# Substitutions in a nanobody against a Microbacterium SseB protein N-terminal domain-containing protein

Target sequence: MTDNPRNVLEIALVRGRENLLNMQTILWVFASSTIYVPSGTEPGENMTNFQPVLFERDGTQMVACYSELDRGNGIQDLAPYMVTMTGLKLLTGVPSDQGIVLNAGSTIGFDIAPKGISAIRTEIGV

Starting nanobody, numbered sequentially: ELQLVESGGGLVQAGGSLTVSCAASGSTFGILIMGWSRQAPGKERELVAEITSGGSTKYADTVKGRFTISRDNAKNTLYLQMNSLKPEDTAMYYCAAELGVRYPGRDDLYWGQGTQVTVSG

Co-folded model of the target and the binder:
Amino acid sequence: MTDNPRNVLEIALVRGRENLLNMQTILWVFASSTIYVPSGTEPGENMTNFQPVLFERDGTQMVACYSELDRGNGIQDLAPYMVTMTGLKLLTGVPSDQGIVLNAGSTIGFDIAPKGISAIRTEIGV
Amino acid sequence: ELQLVESGGGLVQAGGSLTVSCAASGSTFGILIMGWSRQAPGKERELVAEITSGGSTKYADTVKGRFTISRDNAKNTLYLQMNSLKPEDTAMYYCAAELGVRYPGRDDLYWGQGTQVTVSG
Repeated sequence: MTDNPRNVLEIALVRGRENLLNMQTILWVFASSTIYVPSGTEPGENMTNFQPVLFERDGTQMVACYSELDRGNGIQDLAPYMVTMTGLKLLTGVPSDQGIVLNAGSTIGFDIAPKGISAIRTEIGV
Repeated sequence: ELQLVESGGGLVQAGGSLTVSCAASGSTFGILIMGWSRQAPGKERELVAEITSGGSTKYADTVKGRFTISRDNAKNTLYLQMNSLKPEDTAMYYCAAELGVRYPGRDDLYWGQGTQVTVSG
């Protein structure tokens, strides 16, 4: 089922996929947006008890996150807790050998390889 | 669609210098990282140098101090200045662009066709 974008981040993703918005702008929108990160454990402060769901892609572990709460419904049995944070918080908190997958299984999404996260952090200055 | 075209390769004497270029055209909006890799006959392709859109660089140990990568974002052009060339630097040099971000159903890594650099003793 084709889904309509429901927030600014999702709108930016659609426009970016259509080459109507540059990647730097999309990444700043991601960094400033509230995202939902499923966790297998009850969330602690500042990711201290945070155990995110990891997908695997080409030998690389990818932290799952979602742009709206209900986009993560398909994995609630595995990860009953949903942590809210900014995309910036996630970008700075992901281990250096892991990536990020936003809205896995949806055309409104993207994934970010570990090298990509490093480059983004450098451009943002964090 | 993103396209990468290298130029500037050729024959040069050991100790000499050469600059190779890579022009990016088409959909350049998503490029976070550009780089050069090289492949000598019978060897695996190896990374030579990378540069981020913000100007941060990384070099293979075998070329540090001799090669300089640079990027002109206004012209969408990547350069590799190669000094103090050695016969071991003989290879096909490939331009690459990594988006660092992948949309569903799209690639995140693009390659040029390469330009040959030959260093004679």

No binding measurements were used here; all structures and outcomes were computed.

## 1. S27L and D108W

The first round evaluated S27L with D108W, and the variant was predicted to bind more loosely than the starting design. Neither original binder residue had touched the target consistently. The variant could not be placed reliably, leaving the result unexplained.

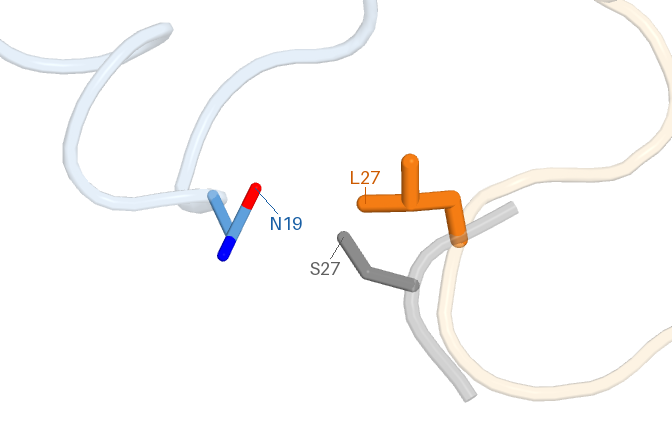
S27L overlaid on the earlier pose near target Asn19, with the old side chain gray, the new one orange and the target blue. In every panel, a dashed line is a polar contact in that particular model; some don't hold up in repeat predictions, and the text doesn't count them.

## 2. E50Q and G54Y

The predicted effect of E50Q with G54Y on binding was detrimental. Binder Glu50 had formed a salt bridge with target Lys115, which neutral glutamine cannot reproduce, while binder Gly54 had no stable contact. Without a dependable model of the variant, the cause remained uncertain.

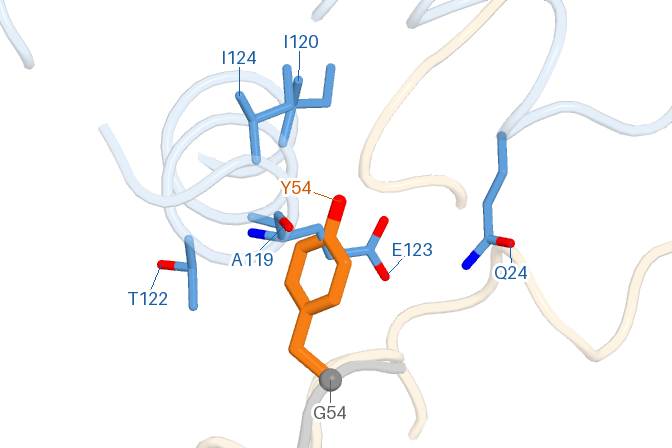
G54Y overlaid on the earlier pose near target Ala119, Thr122 and Glu123.

## 3. V101W and R102K

V101W with R102K gave what was expected to be a far better binder, and both were carried forward. In the binder's CDR3 loop, Val101 had rested against target Met23, Phe110 and Ile112. Tryptophan also reached target Ile26, Leu27 and Ile120, plausibly filling this hydrophobic patch more completely. Binder Lys102 kept the backbone hydrogen bond to target Asp111 without arginine's close approach to the like-charged target Arg57. Either substitution, or both, could have produced the gain.

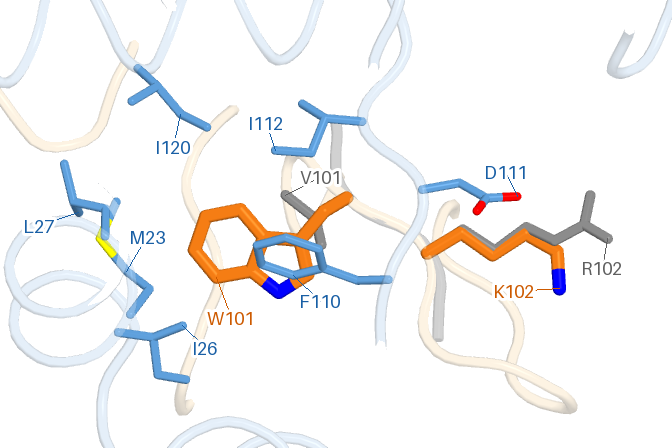
V101W and R102K with target Met23, Ile26, Leu27, Phe110, Asp111, Ile112 and Ile120.

## 4. I31L and Y103L

This round evaluated I31L with Y103L, and predicted binding was tighter than for the best design so far, so both were kept. In CDR1, binder Ile31 had only grazed target Met23, whereas leucine met target Gln24, Trp28, Ile120 and Glu123. Binder Leu103 retained target Gly16 and Phe110 and traded Arg17 for Met23 and Ile26.

The nanobody also shifted: its Ser27 and Thr28 gained hydrogen bonds to target Gln24, and its Glu50 lost the salt bridge. Broader CDR1 engagement may have outweighed that loss.

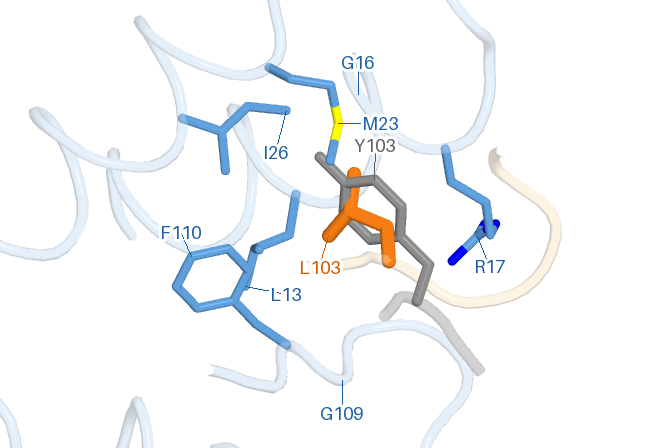
Y103L with target Gly16, Arg17, Met23, Ile26 and Phe110.

## 5. L103I and P104Y

The computed effect of L103I with P104Y was unfavorable. Binder Ile103 exchanged target Gly16 and Phe110 for Leu13 and Arg17. Binder Pro104 had leaned on target Gly109, while tyrosine hydrogen-bonded to target Arg57, Gly109 and Asp111. However, the CDR1 hydrogen bonds to target Gln24 disappeared, possibly costing more than CDR3 gained.

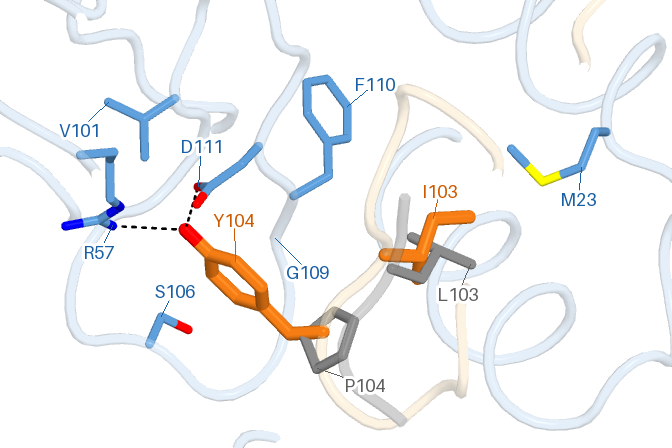
L103I and P104Y with target Met23, Arg57, Gly109, Phe110 and Asp111.

## 6. G100P and R106L

G100P with R106L was expected to make a far worse binder. Binder Pro100, lacking an amide hydrogen, touched target Gly116 and Ile120 in place of glycine's backbone bond to target Ala113. Binder Arg106 had hydrogen-bonded to target Gly16, Asn19 and Leu21, whereas leucine merely lay against target Arg17. Either loss could have contributed.

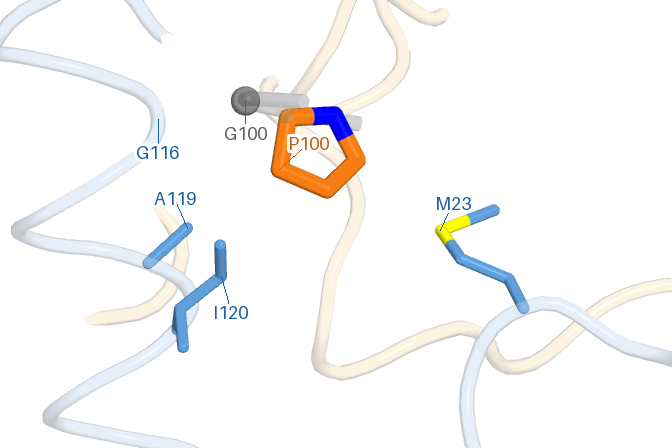
G100P with target Met23, Gly116, Ala119 and Ile120.

## 7. T28D and E98R

T28D and E98R were evaluated together, and modelled binding was far looser than for the best design so far. Binder Thr28 had hydrogen-bonded to target Gln24 and touched target Glu123, and binder Glu98 had formed a salt bridge with target Lys115. No reliable complex emerged, but both substitutions could have brought like charges together.

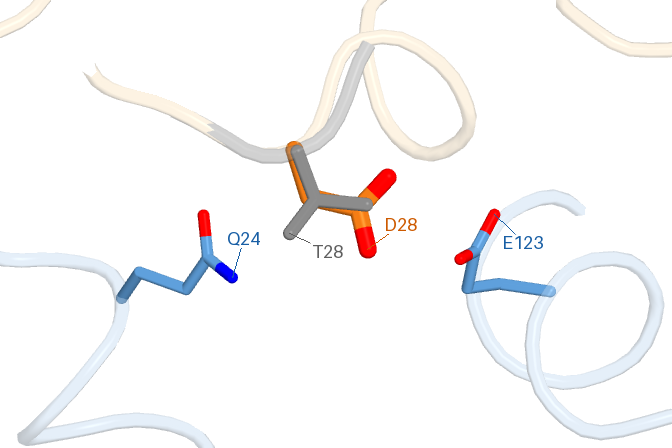
T28D overlaid on the earlier pose near target Gln24 and Glu123.

## 8. S27D and I33E

The predicted effect of S27D with I33E was strongly detrimental. Binder Asp27 only brushed target Gln24, losing serine's hydrogen bond. Binder Glu33 lay against target Lys115 as isoleucine had, without forming a salt bridge. The new carboxylates may have shed water without gaining compensating partners.

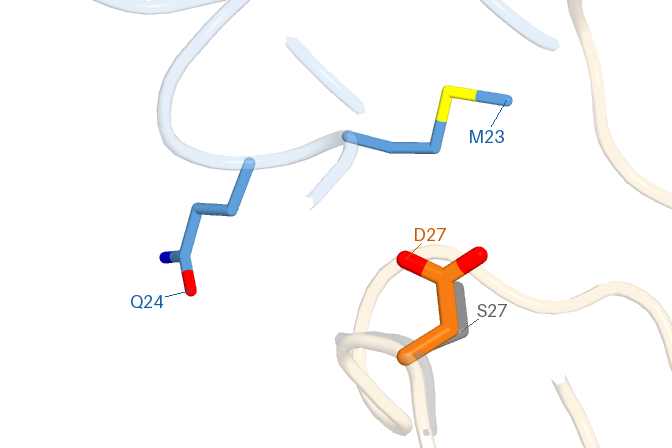
S27D near target Met23 and Gln24, with the old binder overlaid on the new pose.

## 9. S27Y

S27Y alone was expected to make a better binder and was carried forward. Binder Ser27 had hydrogen-bonded to target Gln24. Tyrosine instead lay along target Asn22, Met23 and Gln24 and bonded to the Met23 backbone. Its large ring probably added buried surface while the residue remained capable of polar contact.

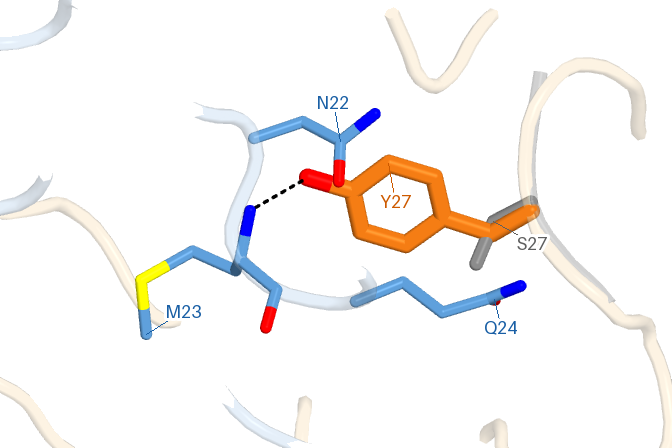
S27Y with target Asn22, Met23 and Gln24.

## 10. G100P

Evaluated by itself, G100P gave far looser predicted binding than the best design so far. The binder again exchanged its backbone bond to target Ala113 for contacts with target Gly116 and Ile120, and its Tyr27 lost the bond to target Met23. The Ala113 bond had also lapsed temporarily in the favorable third round, so proline's bulk or rigidity probably mattered too.

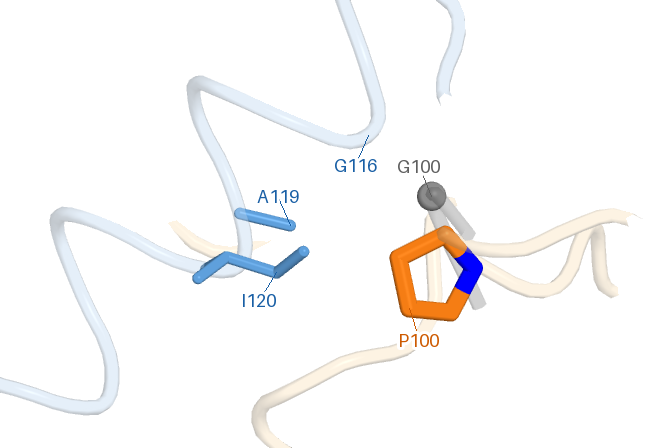
G100P with target Gly116, Ala119 and Ile120.

## 11. Y27N and R106M

The computed effect of Y27N with R106M was strongly unfavorable. Binder Tyr27 and Arg106 had both touched target Met23 and hydrogen-bonded to the target backbone. The variant's placement was uncertain, but losing the aromatic ring, the charged hydrogen-bond donor or both was a plausible cause.

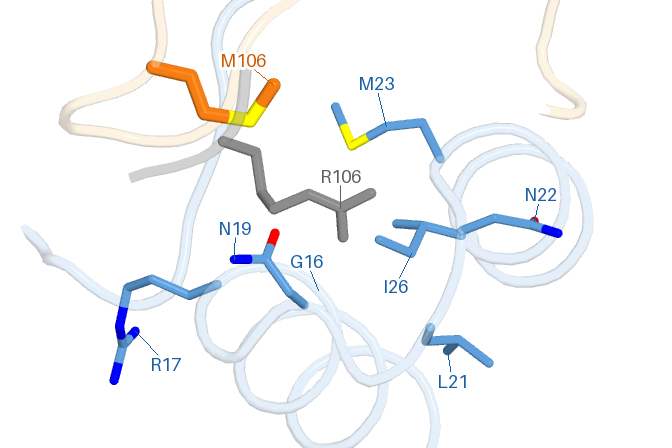
R106M with target Gly16, Arg17, Asn19, Leu21 and Met23.

## 12. G100A and K102N

G100A with K102N was expected to yield a much poorer binder. Binder Gly100 and Lys102 had formed backbone hydrogen bonds with target Ala113 and Asp111, respectively, but their replacements made only glancing contacts. Even a methyl group at binder position 100 might have disturbed this pairing, although its effect was not separated from that of asparagine.

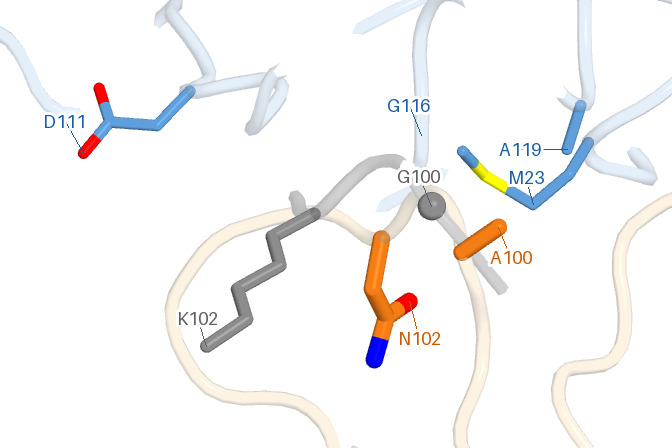
G100A and K102N with target Met23, Asp111, Gly116 and Ala119.

## 13. P104E and R106K

This round evaluated P104E with R106K, and predicted binding was about as tight as for the best design so far, which was retained. Where binder Pro104 had made marginal contact, glutamate gained backbone hydrogen bonds to target Arg17 and Gly109 but approached the like-charged target Asp111. Binder Lys106 touched target Arg17 and lacked arginine's hydrogen bonds. Gains and losses may have cancelled.

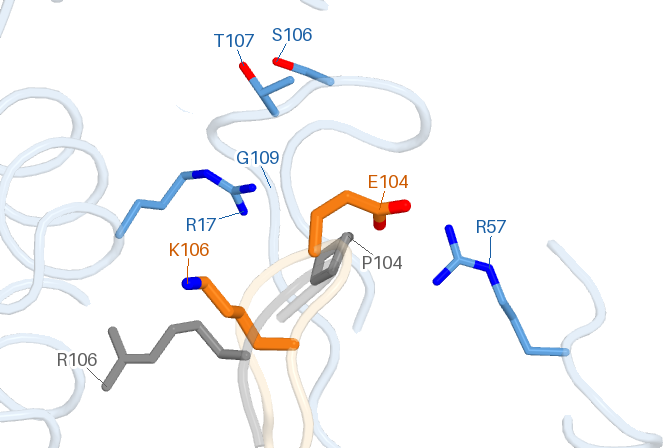
P104E and R106K near target Arg17, Arg57 and Gly109, with the old binder overlaid on the new pose.

## 14. L99G and D107A

The modelled effect of L99G with D107A was severely detrimental. Binder Leu99 had rested on target Met23, while binder Asp107 had no persistent target contact. No trustworthy pose was obtained, though glycine might have removed hydrophobic contact and loosened CDR3.

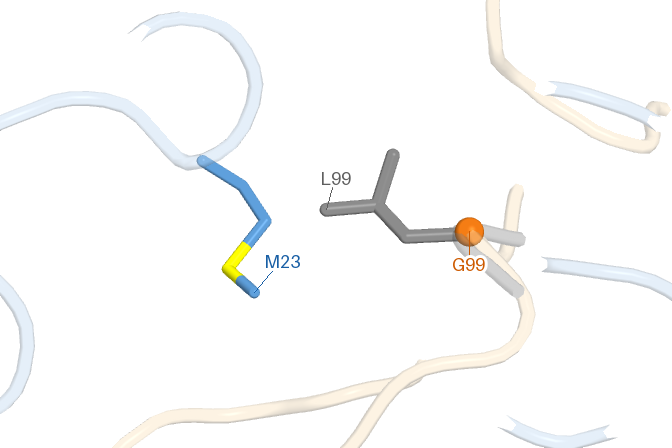
L99G with target Met23.

## 15. T28S and G100L

T28S with G100L gave what was predicted to be a far worse binder. Binder Thr28 and Gly100 had hydrogen-bonded to target Gln24 and Ala113, respectively, and the variant could not be positioned with confidence. Since serine keeps a hydroxyl, crowding by leucine seemed the likelier cause, but it was not isolated.

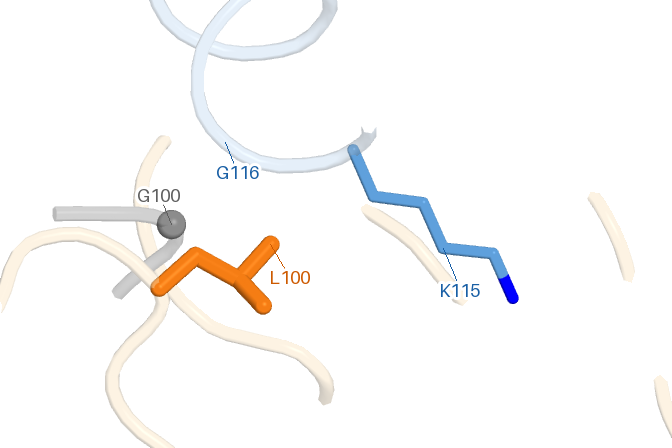
G100L with target Lys115 and Gly116.

## Final design and target preferences

The best design came from round 9 and carried S27Y, I31L, V101W, R102K and Y103L. It was predicted to bind far better than the starting nanobody, with a confidently modelled interface.

Final sequence: ELQLVESGGGLVQAGGSLTVSCAASGYTFGLLIMGWSRQAPGKERELVAEITSGGSTKYADTVKGRFTISRDNAKNTLYLQMNSLKPEDTAMYYCAAELGWKLPGRDDLYWGQGTQVTVSG

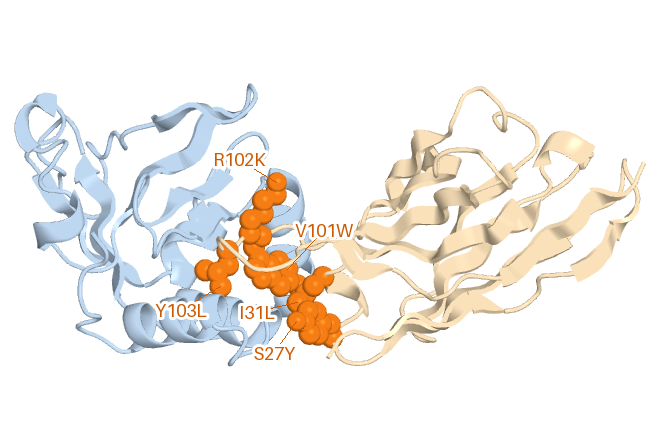
The final complex, with the target pale blue, the binder pale orange and the substituted side chains as orange spheres.

The predictions favored hydrophobic coverage around target Met23, Phe110 and Ile112, supplied by the binder's large aromatic Trp101 with Leu99 and Leu103. Alongside these, binder Gly100 and Lys102 paired with the target backbone, and binder Arg106 donated hydrogen bonds around target Asn19. In CDR1, the favored arrangement placed aromatic Tyr27, hydrogen-bonding Thr28 and aliphatic Leu31 around target Gln24. Of the retained substitutions, only S27Y was tested alone.

The predictions argued against replacing binder Gly100, most directly with proline. Paired substitutions also suggested avoiding acidic residues at binder positions 27, 28 and 33, arginine at 98, glycine at 99 and nonpolar residues at 106. Overall, they favored designs that kept CDR1 and CDR3 engaged with the target together.